The target was a DUF4326 domain-containing protein from Actinomycetes.

Target sequence: MTGEARTPRRVRVTWRHKGGRQPSGVVYVGRPTRWGNPYPVQTYGLNEALRRFREHLRARPDLVADAREVLTGYDLACYCPEGQPCHADEWLTLLNTSQVG

Starting antibody Fv, numbered sequentially along each chain: VH: QVQLVQSGAEVKETGESLNISCKVSGNSSLNYFISWVRQMPGNGLEWMGRILPFDSYPNYRPSFQGHVTISADKSTSTAYLQWRSLKASDTAMYYCARFGLSVEEEEDDDDDFDIWGQGTMVTVSS VL: EIVMTQSPLTLPVTPGAPASISCRSSQSLLYEYESLRFDWYLQKPGQSPQLLIYLISDRDSGVPDRFSGSGSGTDFTLKISRVEAEDVGVYYCMQSTDHVDFGQGTRLEIK

Here is the predicted structure of the unmutated complex.
Amino acid sequence: MTGEARTPRRVRVTWRHKGGRQPSGVVYVGRPTRWGNPYPVQTYGLNEALRRFREHLRARPDLVADAREVLTGYDLACYCPEGQPCHADEWLTLLNTSQVG
Amino acid sequence: QVQLVQSGAEVKETGESLNISCKVSGNSSLNYFISWVRQMPGNGLEWMGRILPFDSYPNYRPSFQGHVTISADKSTSTAYLQWRSLKASDTAMYYCARFGLSVEEEEDDDDDFDIWGQGTMVTVSS
Amino acid sequence: EIVMTQSPLTLPVTPGAPASISCRSSQSLLYEYESLRFDWYLQKPGQSPQLLIYLISDRDSGVPDRFSGSGSGTDFTLKISRVEAEDVGVYYCMQSTDHVDFGQGTRLEIK
């Protein structure tokens, strides 16, 4: 084993009343962060919201470049239920895939 | 426990610049939004904008966009609210508030995520 | 921007009597797995605001059970079953989506 870092994964957040603790290595990527899906699921439905989000990422190579610098190596947190497709999965796919290699 | 400690009261003149601060002390995670809220004398609460210190990217209420700058220094756990040129209408109490997120954790379920600073009174004379 | 309209704006109450504060949003609020919040805050005289009720109906730690919140869609209500002297202050409803919007406030007074 060459010491290669483990693959980042999706983490679910919930509303809780607790102090400002979170595990190291986790970053929230939901709305209203700039990493969030600007197309709410309750407005567009799940499939259309994700289709529009993929288009949003394709239209914003600057955003993707910033994400590679800021988010690479972190688990990504969102409110989406476990097992449900979510914009964080799109980020993980992009960030775990080499563009040049 | 976690506290938001704001910089002291300011008395300034129209046209001066100002930078007020909000330091997160105690057990700090940077995965919170720090919001700035204005309360003009005798008036209610007005959300100005917020920042996630981790990525240093602010959101603004549109009416405040371009009028103030919200920034953060994650190495010091401090958020800032800045004016380039103060107006008399900027006279107000300014609060910072943490509207945090909770990743599922078992350790301390009774802590309050929604924490407010003590306020910074800004008085701008013409 | 979502306009949050509180009623009444001033609420004089005899100690021990119930009180009810209404908050109406200009558009329906959604509470599924999006990062939406609808909260009630109390600002006591000379103090910073403090959280009372989050997610419409959940009391913050240490908030007495005489406080209750309810509502859905565009209509939300805070009730105090028996007002006490320590309840004096200004009550704000708040929603949080891409932006945060407060109601204009309800001043609760003891008469």
């Amino acid at each position: 084993m060459t010491g290669e870092a483990r693959t980042p994964r999706r983490v679910r957040v919930t509303w809780r009343h607790k102090g400002g603790r979170q595990p190291s290595g986790v970053v929230y990527v939901g709305r209203p962060t700039r990493w969030g899906n600007p197309y709410p699921v309750q407005t567009y439905g799940l499939n259309e919201a994700l289709r529009r989000f993929r288009e949003h990422l394709r239209a914003r190579p600057d955003l993707v470049a910033d994400a590679r610098e800021v988010l690479t190596g972190y688990d990504l947190a969102c409110y989406c239920p476990e097992g449900q497709p979510c914009h964080a999965d799109e980020w993980l796919t992009l960030l775990n895939t080499s563009q040049v290699g | 426990q976690v506290q938001l400690v704001q910089s002291g009261a300011e008395v300034k003149e129209t046209g001066e610049s100002l930078n007020i601060s909000c330091k997160v002390s105690g057990n700090s995670s940077l995965n919170y939004f720090i919001s700035w809220v204005r309360q003009m004398p005798g008036n209610g609460l007005e959300w100005m904008g917020r920042i996630l210190p981790f990525d240093s990217y602010p959101n603004y209420r549109p009416s405040f966009q371009g009028h103030v700058t919200i920034s953060a220094d994650k190495s010091t756990s401090t958020a800032y609210l800045q004016w380039r040129s103060l107006k008399a209408s900027d006279t107000a109490m300014y609060y910072c508030a943490r509207f945090g997120l909770s990743v599922e954790e078992e350790e301390d379920d009774d802590d309050d995520f929604d924490i407010w600073g003590q306020g910074t009174m800004v008085t701008v004379s013409s | 921007e979502i306009v949050m309209t509180q009623s009444p704006l001033t609420l004089p109450v005899t100690p021990g009597a119930p009180a009810s504060i209404s908050c109406r949003s200009s558009q329906s609020l959604l509470y599924e797995y999006e990062s939406l919040r609808f909260d009630w805050y109390l600002q006591k005289p000379g103090q910073s605001p403090q959280l009372l009720i989050y997610l419409i109906s959940d009391r913050d730690s240490g908030v007495p059970d005489r406080f209750s919140g309810s509502g859905s869609g565009t209509d939300f209500t805070l009730k105090i079953s028996r007002v006490e002297a320590e309840d004096v202050g200004v009550y704000y409803c708040m929603q949080s989506t891409d932006h945060v919007d407060f109601g204009q406030g309800t001043r609760l007074e003891i008469k």

All structures and binding effects described here were predicted by computer, not measured at the bench.

## Trial 1

Heavy Ser28Ile, heavy Val103Ile and light Asp98Asn came together. Ser28 had no steady contact, Val103 in CDR-H3 touched target Val13, Gln22 and Pro23, and Asp98 in CDR-L3 formed a salt bridge with target Arg31. The combination ranked worse than the start. Ile28 remained unengaged, and Ile103 traded Gln22 for a backbone hydrogen bond to target His17. Asn98 hydrogen-bonded to Arg31, but losing the charge may have been costly.

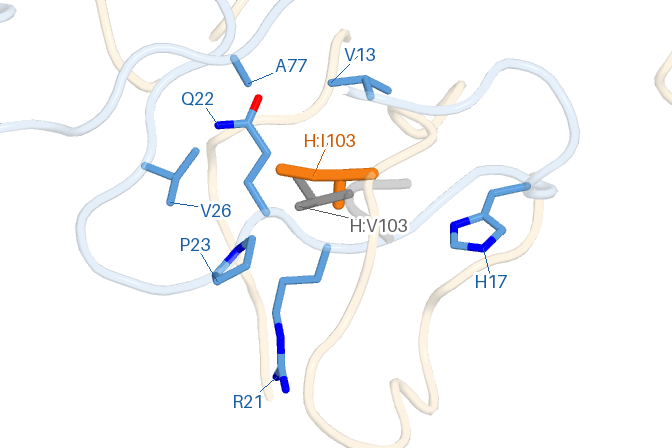
Heavy Val103Ile near target Val13, His17 and Pro23, with the old side chain gray, the new orange and the target blue. Here and below, any dashes link polar atoms that lie close in one sampled model; the text counts only contacts that most of the models share.

## Trial 2

Light Glu34Leu, in CDR-L1, replaced another salt-bridge partner of target Arg31. Predicted affinity decreased. Leu34 found no lasting contact and the pose shifted, suggesting that the negative charge had helped hold this loop.

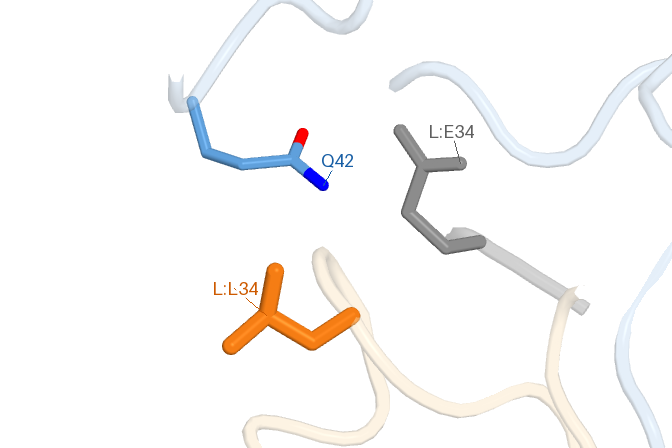
Light Glu34Leu with target Gln42, the old binder overlaid on the new pose.

## Trial 3

Heavy Ser102Ala changed a CDR-H3 residue whose backbone hydrogen-bonded to that of target Thr14. The edit was expected to help and became the running best. In a shifted pose, Ala102 rested against target Trp15, whose ring plausibly suited a nonpolar neighbor.

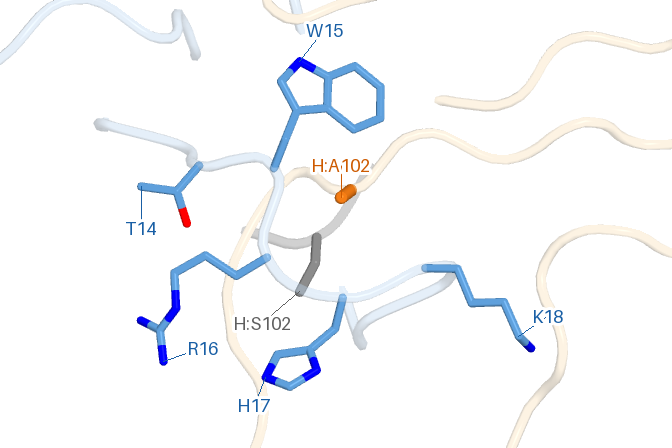
Heavy Ser102Ala beside target Thr14 and Trp15.

## Trial 4

Heavy Asn31Trp, in CDR-H1, replaced a residue that touched target Val27 and Tyr28 and hydrogen-bonded to the backbone of Val26 and Tyr28. It ranked worse. Tryptophan kept everything but the Tyr28 hydrogen bond, so a small amide probably matched this strand better.

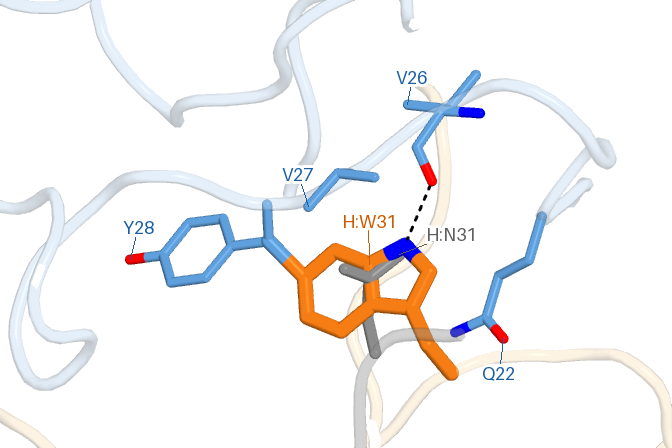
Heavy Asn31Trp along target Val26, Val27 and Tyr28.

## Trial 5

Heavy Phe33Val removed a CDR-H1 ring lying against target Pro32 and Thr33. Predicted affinity decreased sharply. Val33 made no steady contact and the pose moved; valine was apparently too short to reach that loop.

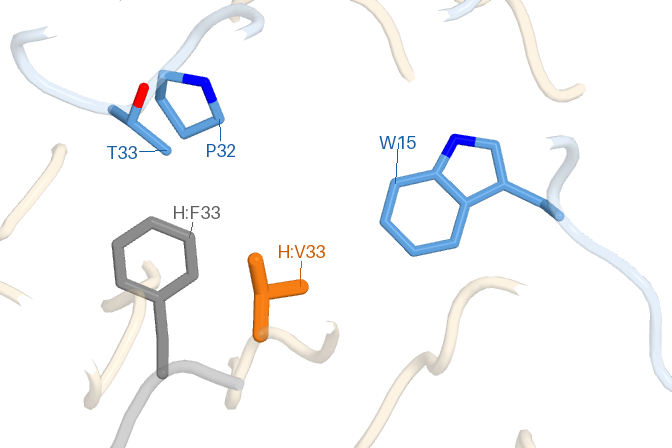
Heavy Phe33Val near target Trp15, Pro32 and Thr33.

## Trial 6

Heavy Leu101Ile and Phe113Ala, both in CDR-H3, joined light Ser35Pro. Leu101 grazed target Trp15 and Gln22, Phe113 touched Lys18 and Gly19, and Ser35 brushed Trp15. The ranking hardly moved, so the running best stayed. Ile101 reached target Tyr28, Ala113 kept Lys18, and Pro35 met Trp15 and Tyr79. Contacts lost by CDR-H1 as the pose shifted may have offset these gains.

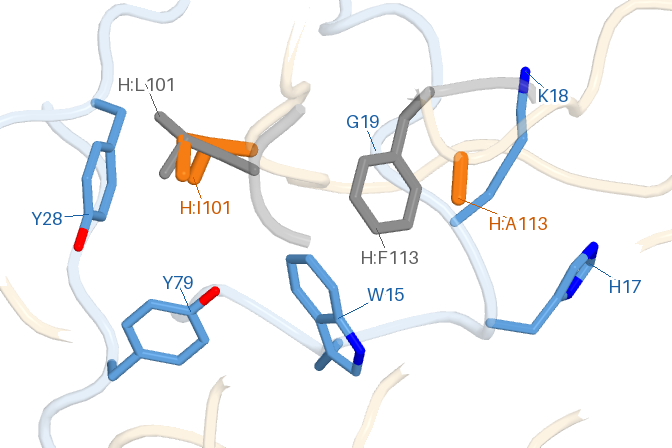
Heavy Phe113Ala and Leu101Ile with target Trp15, Lys18 and Tyr28.

## Trial 7

Heavy Arg50Leu accompanied light Glu32Arg and Leu55Ile. Arg50 in CDR-H2 touched target Pro32, Glu32 in CDR-L1 touched Gln42, and Leu55 in CDR-L2 had no steady partner. Together they were expected to hurt. Leu50 kept Pro32 and Ile55 reached target Trp15, but Arg32 lost contact and the pose changed. Reversing a charge near a basic surface was one possible cause.

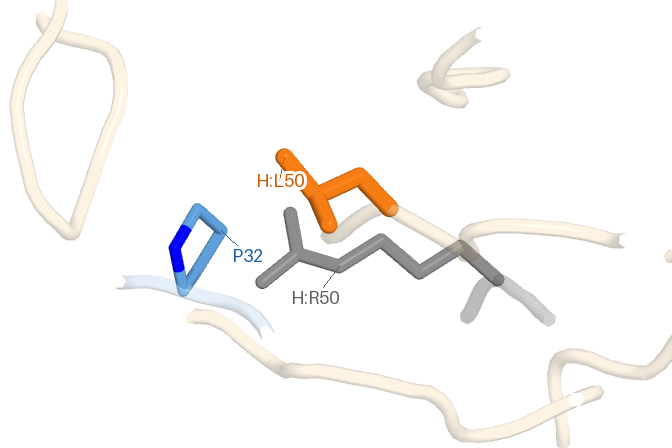
Heavy Arg50Leu against target Pro32.

## Trial 8

Heavy Leu52Phe enlarged a CDR-H2 residue that touched target Thr33. Predicted affinity increased, making this the running best. Phe52 retained Thr33 and added target Val27, probably because its ring covered hydrophobic surface beyond leucine's reach.

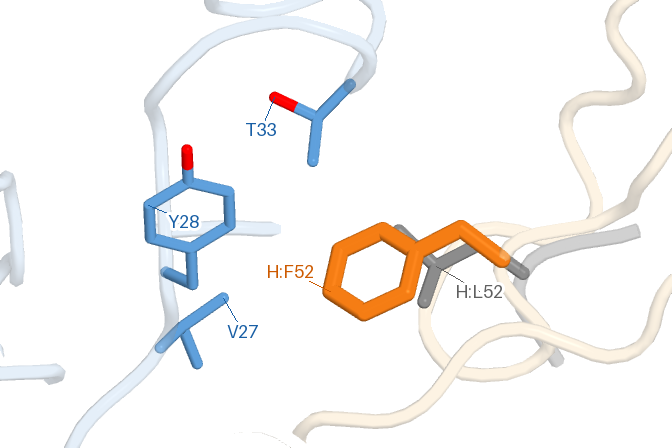
Heavy Leu52Phe with target Val27, Tyr28 and Thr33.

## Trial 9

Heavy Ser29Leu, heavy Arg50Tyr and light Asp98Asn were combined. Ser29 in CDR-H1 hydrogen-bonded to target Gln22, Arg50 touched Pro32, and Asp98 paired with Arg31. The variant ranked worse. Each replacement still touched the same partner, but the hydrogen bond and salt bridge were gone, which likely contributed.

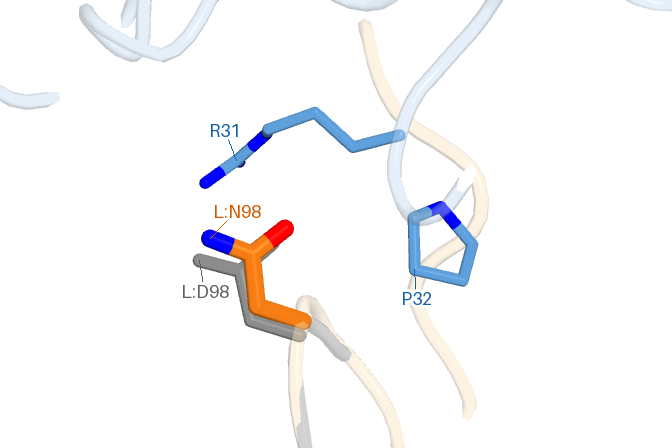
Light Asp98Asn near target Arg31 and Pro32.

## Trial 10

Heavy Phe113Ser replaced a ring that by now had no steady target contact. Predicted affinity was essentially unchanged, and the edit was not kept. Ser113 touched target His17 and hydrogen-bonded to its backbone. Since alanine had also been tolerated, the ring seemed dispensable.

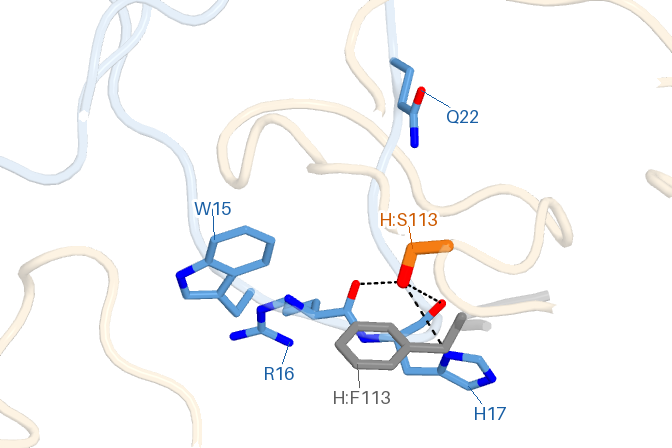
Heavy Phe113Ser beside target His17.

## Trial 11

Heavy Leu101Ile returned alone, at a position now touching target Tyr28. It ranked level with the running best and was set aside. Ile101 added target Val13, Trp15 and a backbone hydrogen bond to Gln22, while heavy Glu105 lost Pro23. The extra contacts brought no evident benefit.

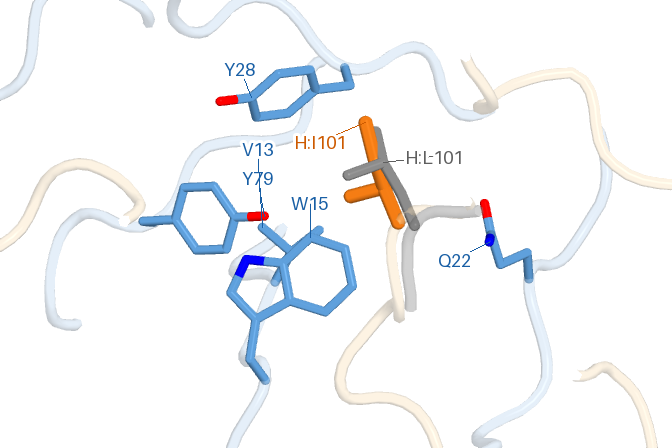
Heavy Leu101Ile among target Val13, Trp15, Gln22 and Tyr28.

## Trial 12

Heavy Val103Arg put a charge where valine touched target Val11 and Pro23. It was expected neither to help nor to hurt, and was not retained. Arg103 lay along target Gln22 and Pro23, its long aliphatic stem perhaps standing in for valine.

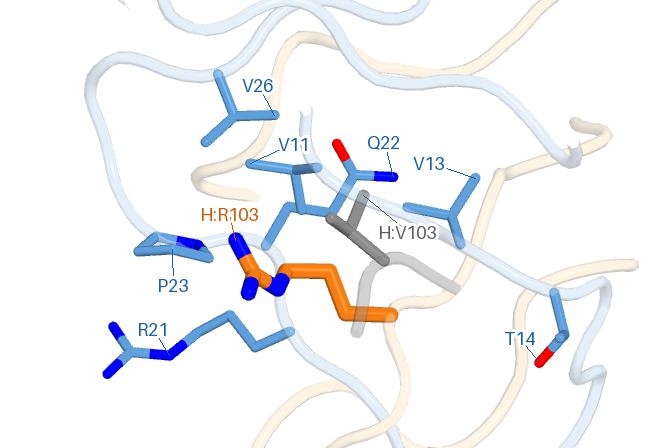
Heavy Val103Arg near target Val11, Gln22 and Pro23.

## Trial 13

Heavy Phe54Leu shrank a CDR-H2 residue nestled against target Val27, Val70 and Tyr74. The design ranked far worse. Leu54 held only Val27, suggesting that spanning this hydrophobic patch took the breadth of a ring.

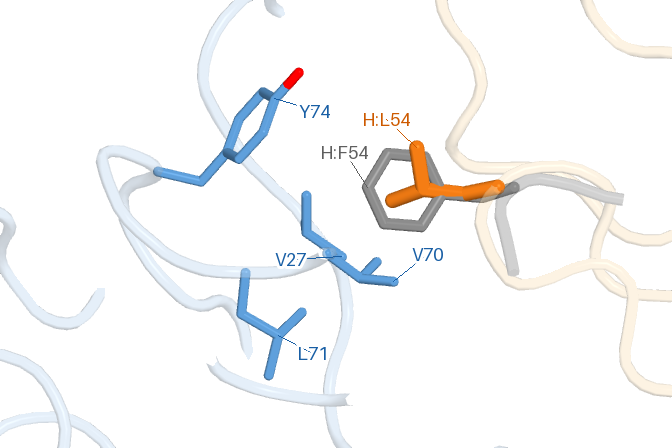
Heavy Phe54Leu facing target Val27, Val70, Leu71 and Tyr74.

## Trial 14

Heavy Arg50Asn, Phe52Leu and Val103Ile came next. Arg50 touched target Pro32, Phe52 touched Val27 and Thr33, and Val103 touched Val11 and Pro23. Predicted affinity decreased steeply. Ile103 added target Val13 and Val26, but Asn50 and Leu52 made only glancing contact. Undoing trial 8 probably explained part of the loss.

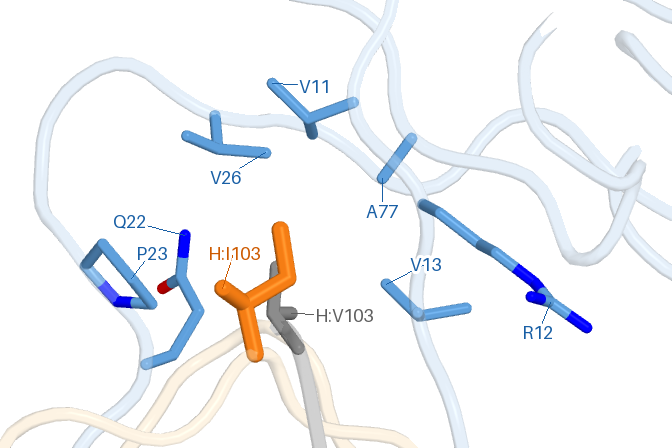
Heavy Val103Ile among target Val11, Val13, Pro23 and Val26.

## Trial 15

Heavy Phe33Leu joined heavy Asp55Glu and Tyr57Lys in CDR-H2. Phe33 covered target Pro32 and Thr33, Asp55 hydrogen-bonded to Trp35, and Tyr57 lay against Arg34. These edits were expected to hurt badly. Leu33 moved to target Trp15, Glu55 left Trp35 for Thr33 and Arg34, and Lys57 brought a positive charge beside Arg34. Any of these could have contributed, though losing the Phe33 ring echoed trial 5.

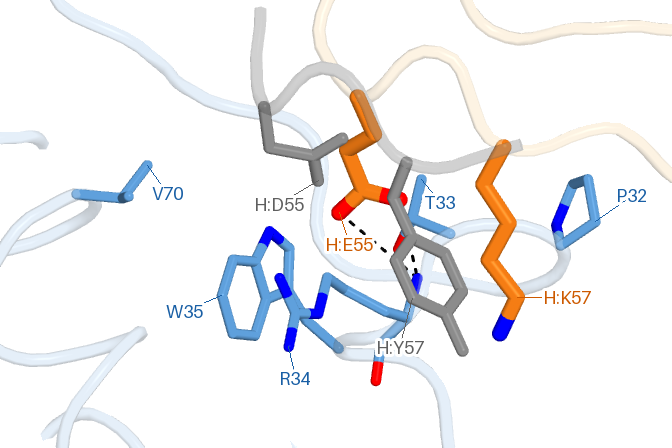
Heavy Asp55Glu and Tyr57Lys near target Thr33, Arg34 and Trp35.

## Trial 16

Heavy Phe52Gln, heavy Glu106Arg and light Arg37Ile were tried together. Phe52 touched target Val27 and Thr33, Glu106 in CDR-H3 touched Arg21, and Arg37 in CDR-L1 touched Trp15. Predicted affinity decreased. Gln52 only skimmed Thr33, Ile37 lost contact, and Arg106 sat close to the like-charged Arg21. Reduced packing and repulsion were both plausible causes.

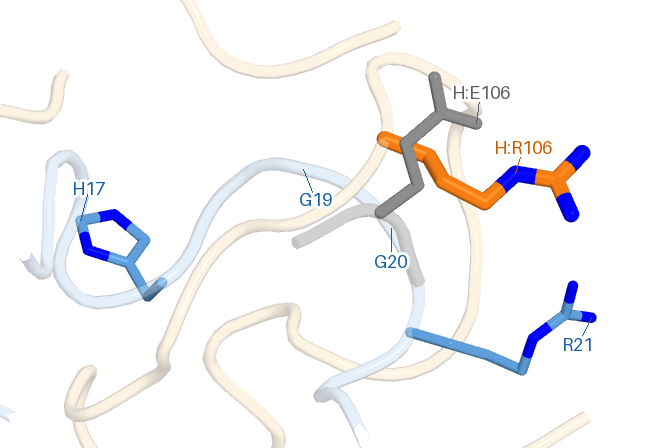
Heavy Glu106Arg near target Gly20 and Arg21.

## Trial 17

Heavy Asn31Asp, Phe33Tyr and Val103Pro were combined. Asn31 hydrogen-bonded to the backbone of target Val26 and Tyr28, Phe33 touched Pro32 and Thr33, and Val103 touched Val11 and Pro23. The variant ranked far worse. Its placement was too uncertain to read contacts, leaving the cause open. Aspartate lacks asparagine's side-chain donor, tyrosine adds a hydroxyl, and proline restricts the backbone.

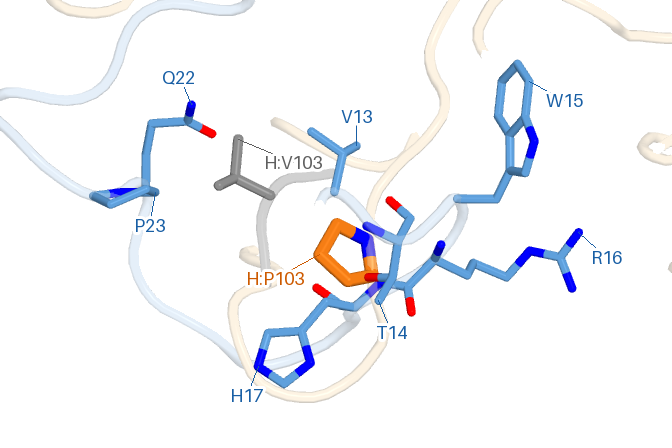
Heavy Val103Pro near target Val13 and Pro23, the variant overlaid on the earlier design's pose.

## Trial 18

Heavy Leu101Ile and Ala102Ile accompanied light Leu30Val. Leu101 touched target Tyr28, Ala102 touched His17 and shared a backbone hydrogen bond with Thr14, and Leu30 in CDR-L1 touched Gln42. The set ranked better and was carried forward. Ile102 settled against target Val13, Trp15 and Tyr28, Ile101 touched Gln22 and paired with the Arg16 backbone, and Val30 only brushed Gln42. Better hydrophobic filling was a plausible reason, but although Leu101Ile had been neutral alone, no single edit could be credited.

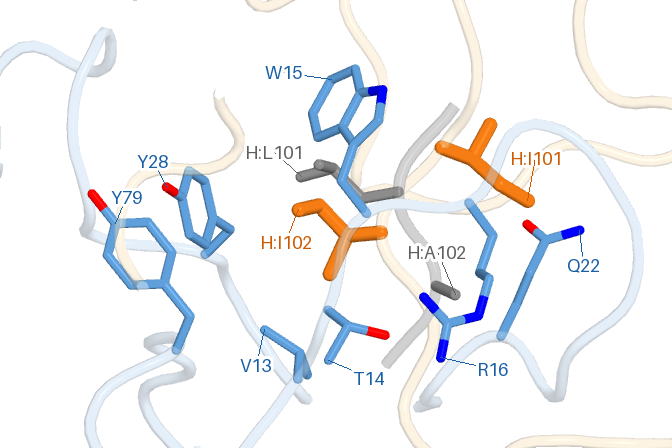
Heavy Ala102Ile and Leu101Ile among target Val13, Trp15, Arg16 and Tyr28.

## The design and its target

That design was the best overall, ranking far better than the start with a confidently modelled interface. Its net edits were heavy Leu52Phe, Leu101Ile and Ser102Ile, and light Leu30Val.

Final sequence: VH: QVQLVQSGAEVKETGESLNISCKVSGNSSLNYFISWVRQMPGNGLEWMGRIFPFDSYPNYRPSFQGHVTISADKSTSTAYLQWRSLKASDTAMYYCARFGIIVEEEEDDDDDFDIWGQGTMVTVSS VL: EIVMTQSPLTLPVTPGAPASISCRSSQSLVYEYESLRFDWYLQKPGQSPQLLIYLISDRDSGVPDRFSGSGSGTDFTLKISRVEAEDVGVYYCMQSTDHVDFGQGTRLEIK

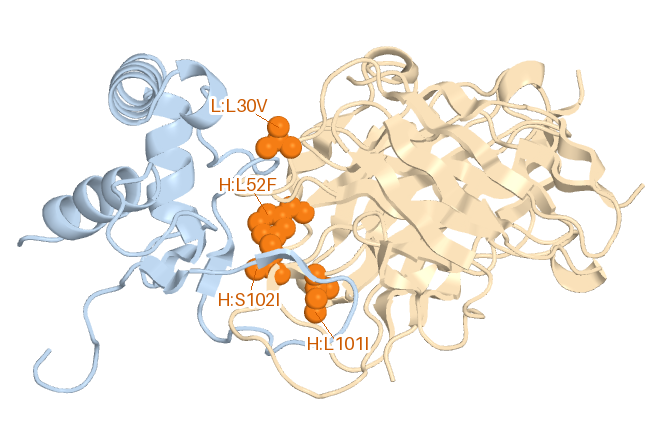
The final complex, with the target pale blue, the binder pale orange and side chains differing from the start as orange spheres.

The predictions favored aromatic rings at three heavy positions: Phe33 against target Pro32 and Thr33, Phe52 between Val27 and Thr33, and Phe54 across Val27, Val70 and Tyr74. In CDR-H3, they favored a nonpolar residue at heavy 102, with isoleucine meeting target Val13, Trp15 and Tyr28 in the best design. Heavy 103 tolerated arginine, and heavy 113 accepted small residues.

Among polar contacts, the predictions favored the small amide of heavy Asn31 against the target backbone and the negative charge of light Glu34 beside target Arg31. Keeping light Asp98 and heavy Ser29, Arg50, Asp55 and Tyr57 also looked prudent, although they were changed only in combinations. The edits to avoid were shrinking the three rings, adding bulk at heavy 31, removing the acids around target Arg31 and, more tentatively, placing positive charges beside target Arg21 or Arg34.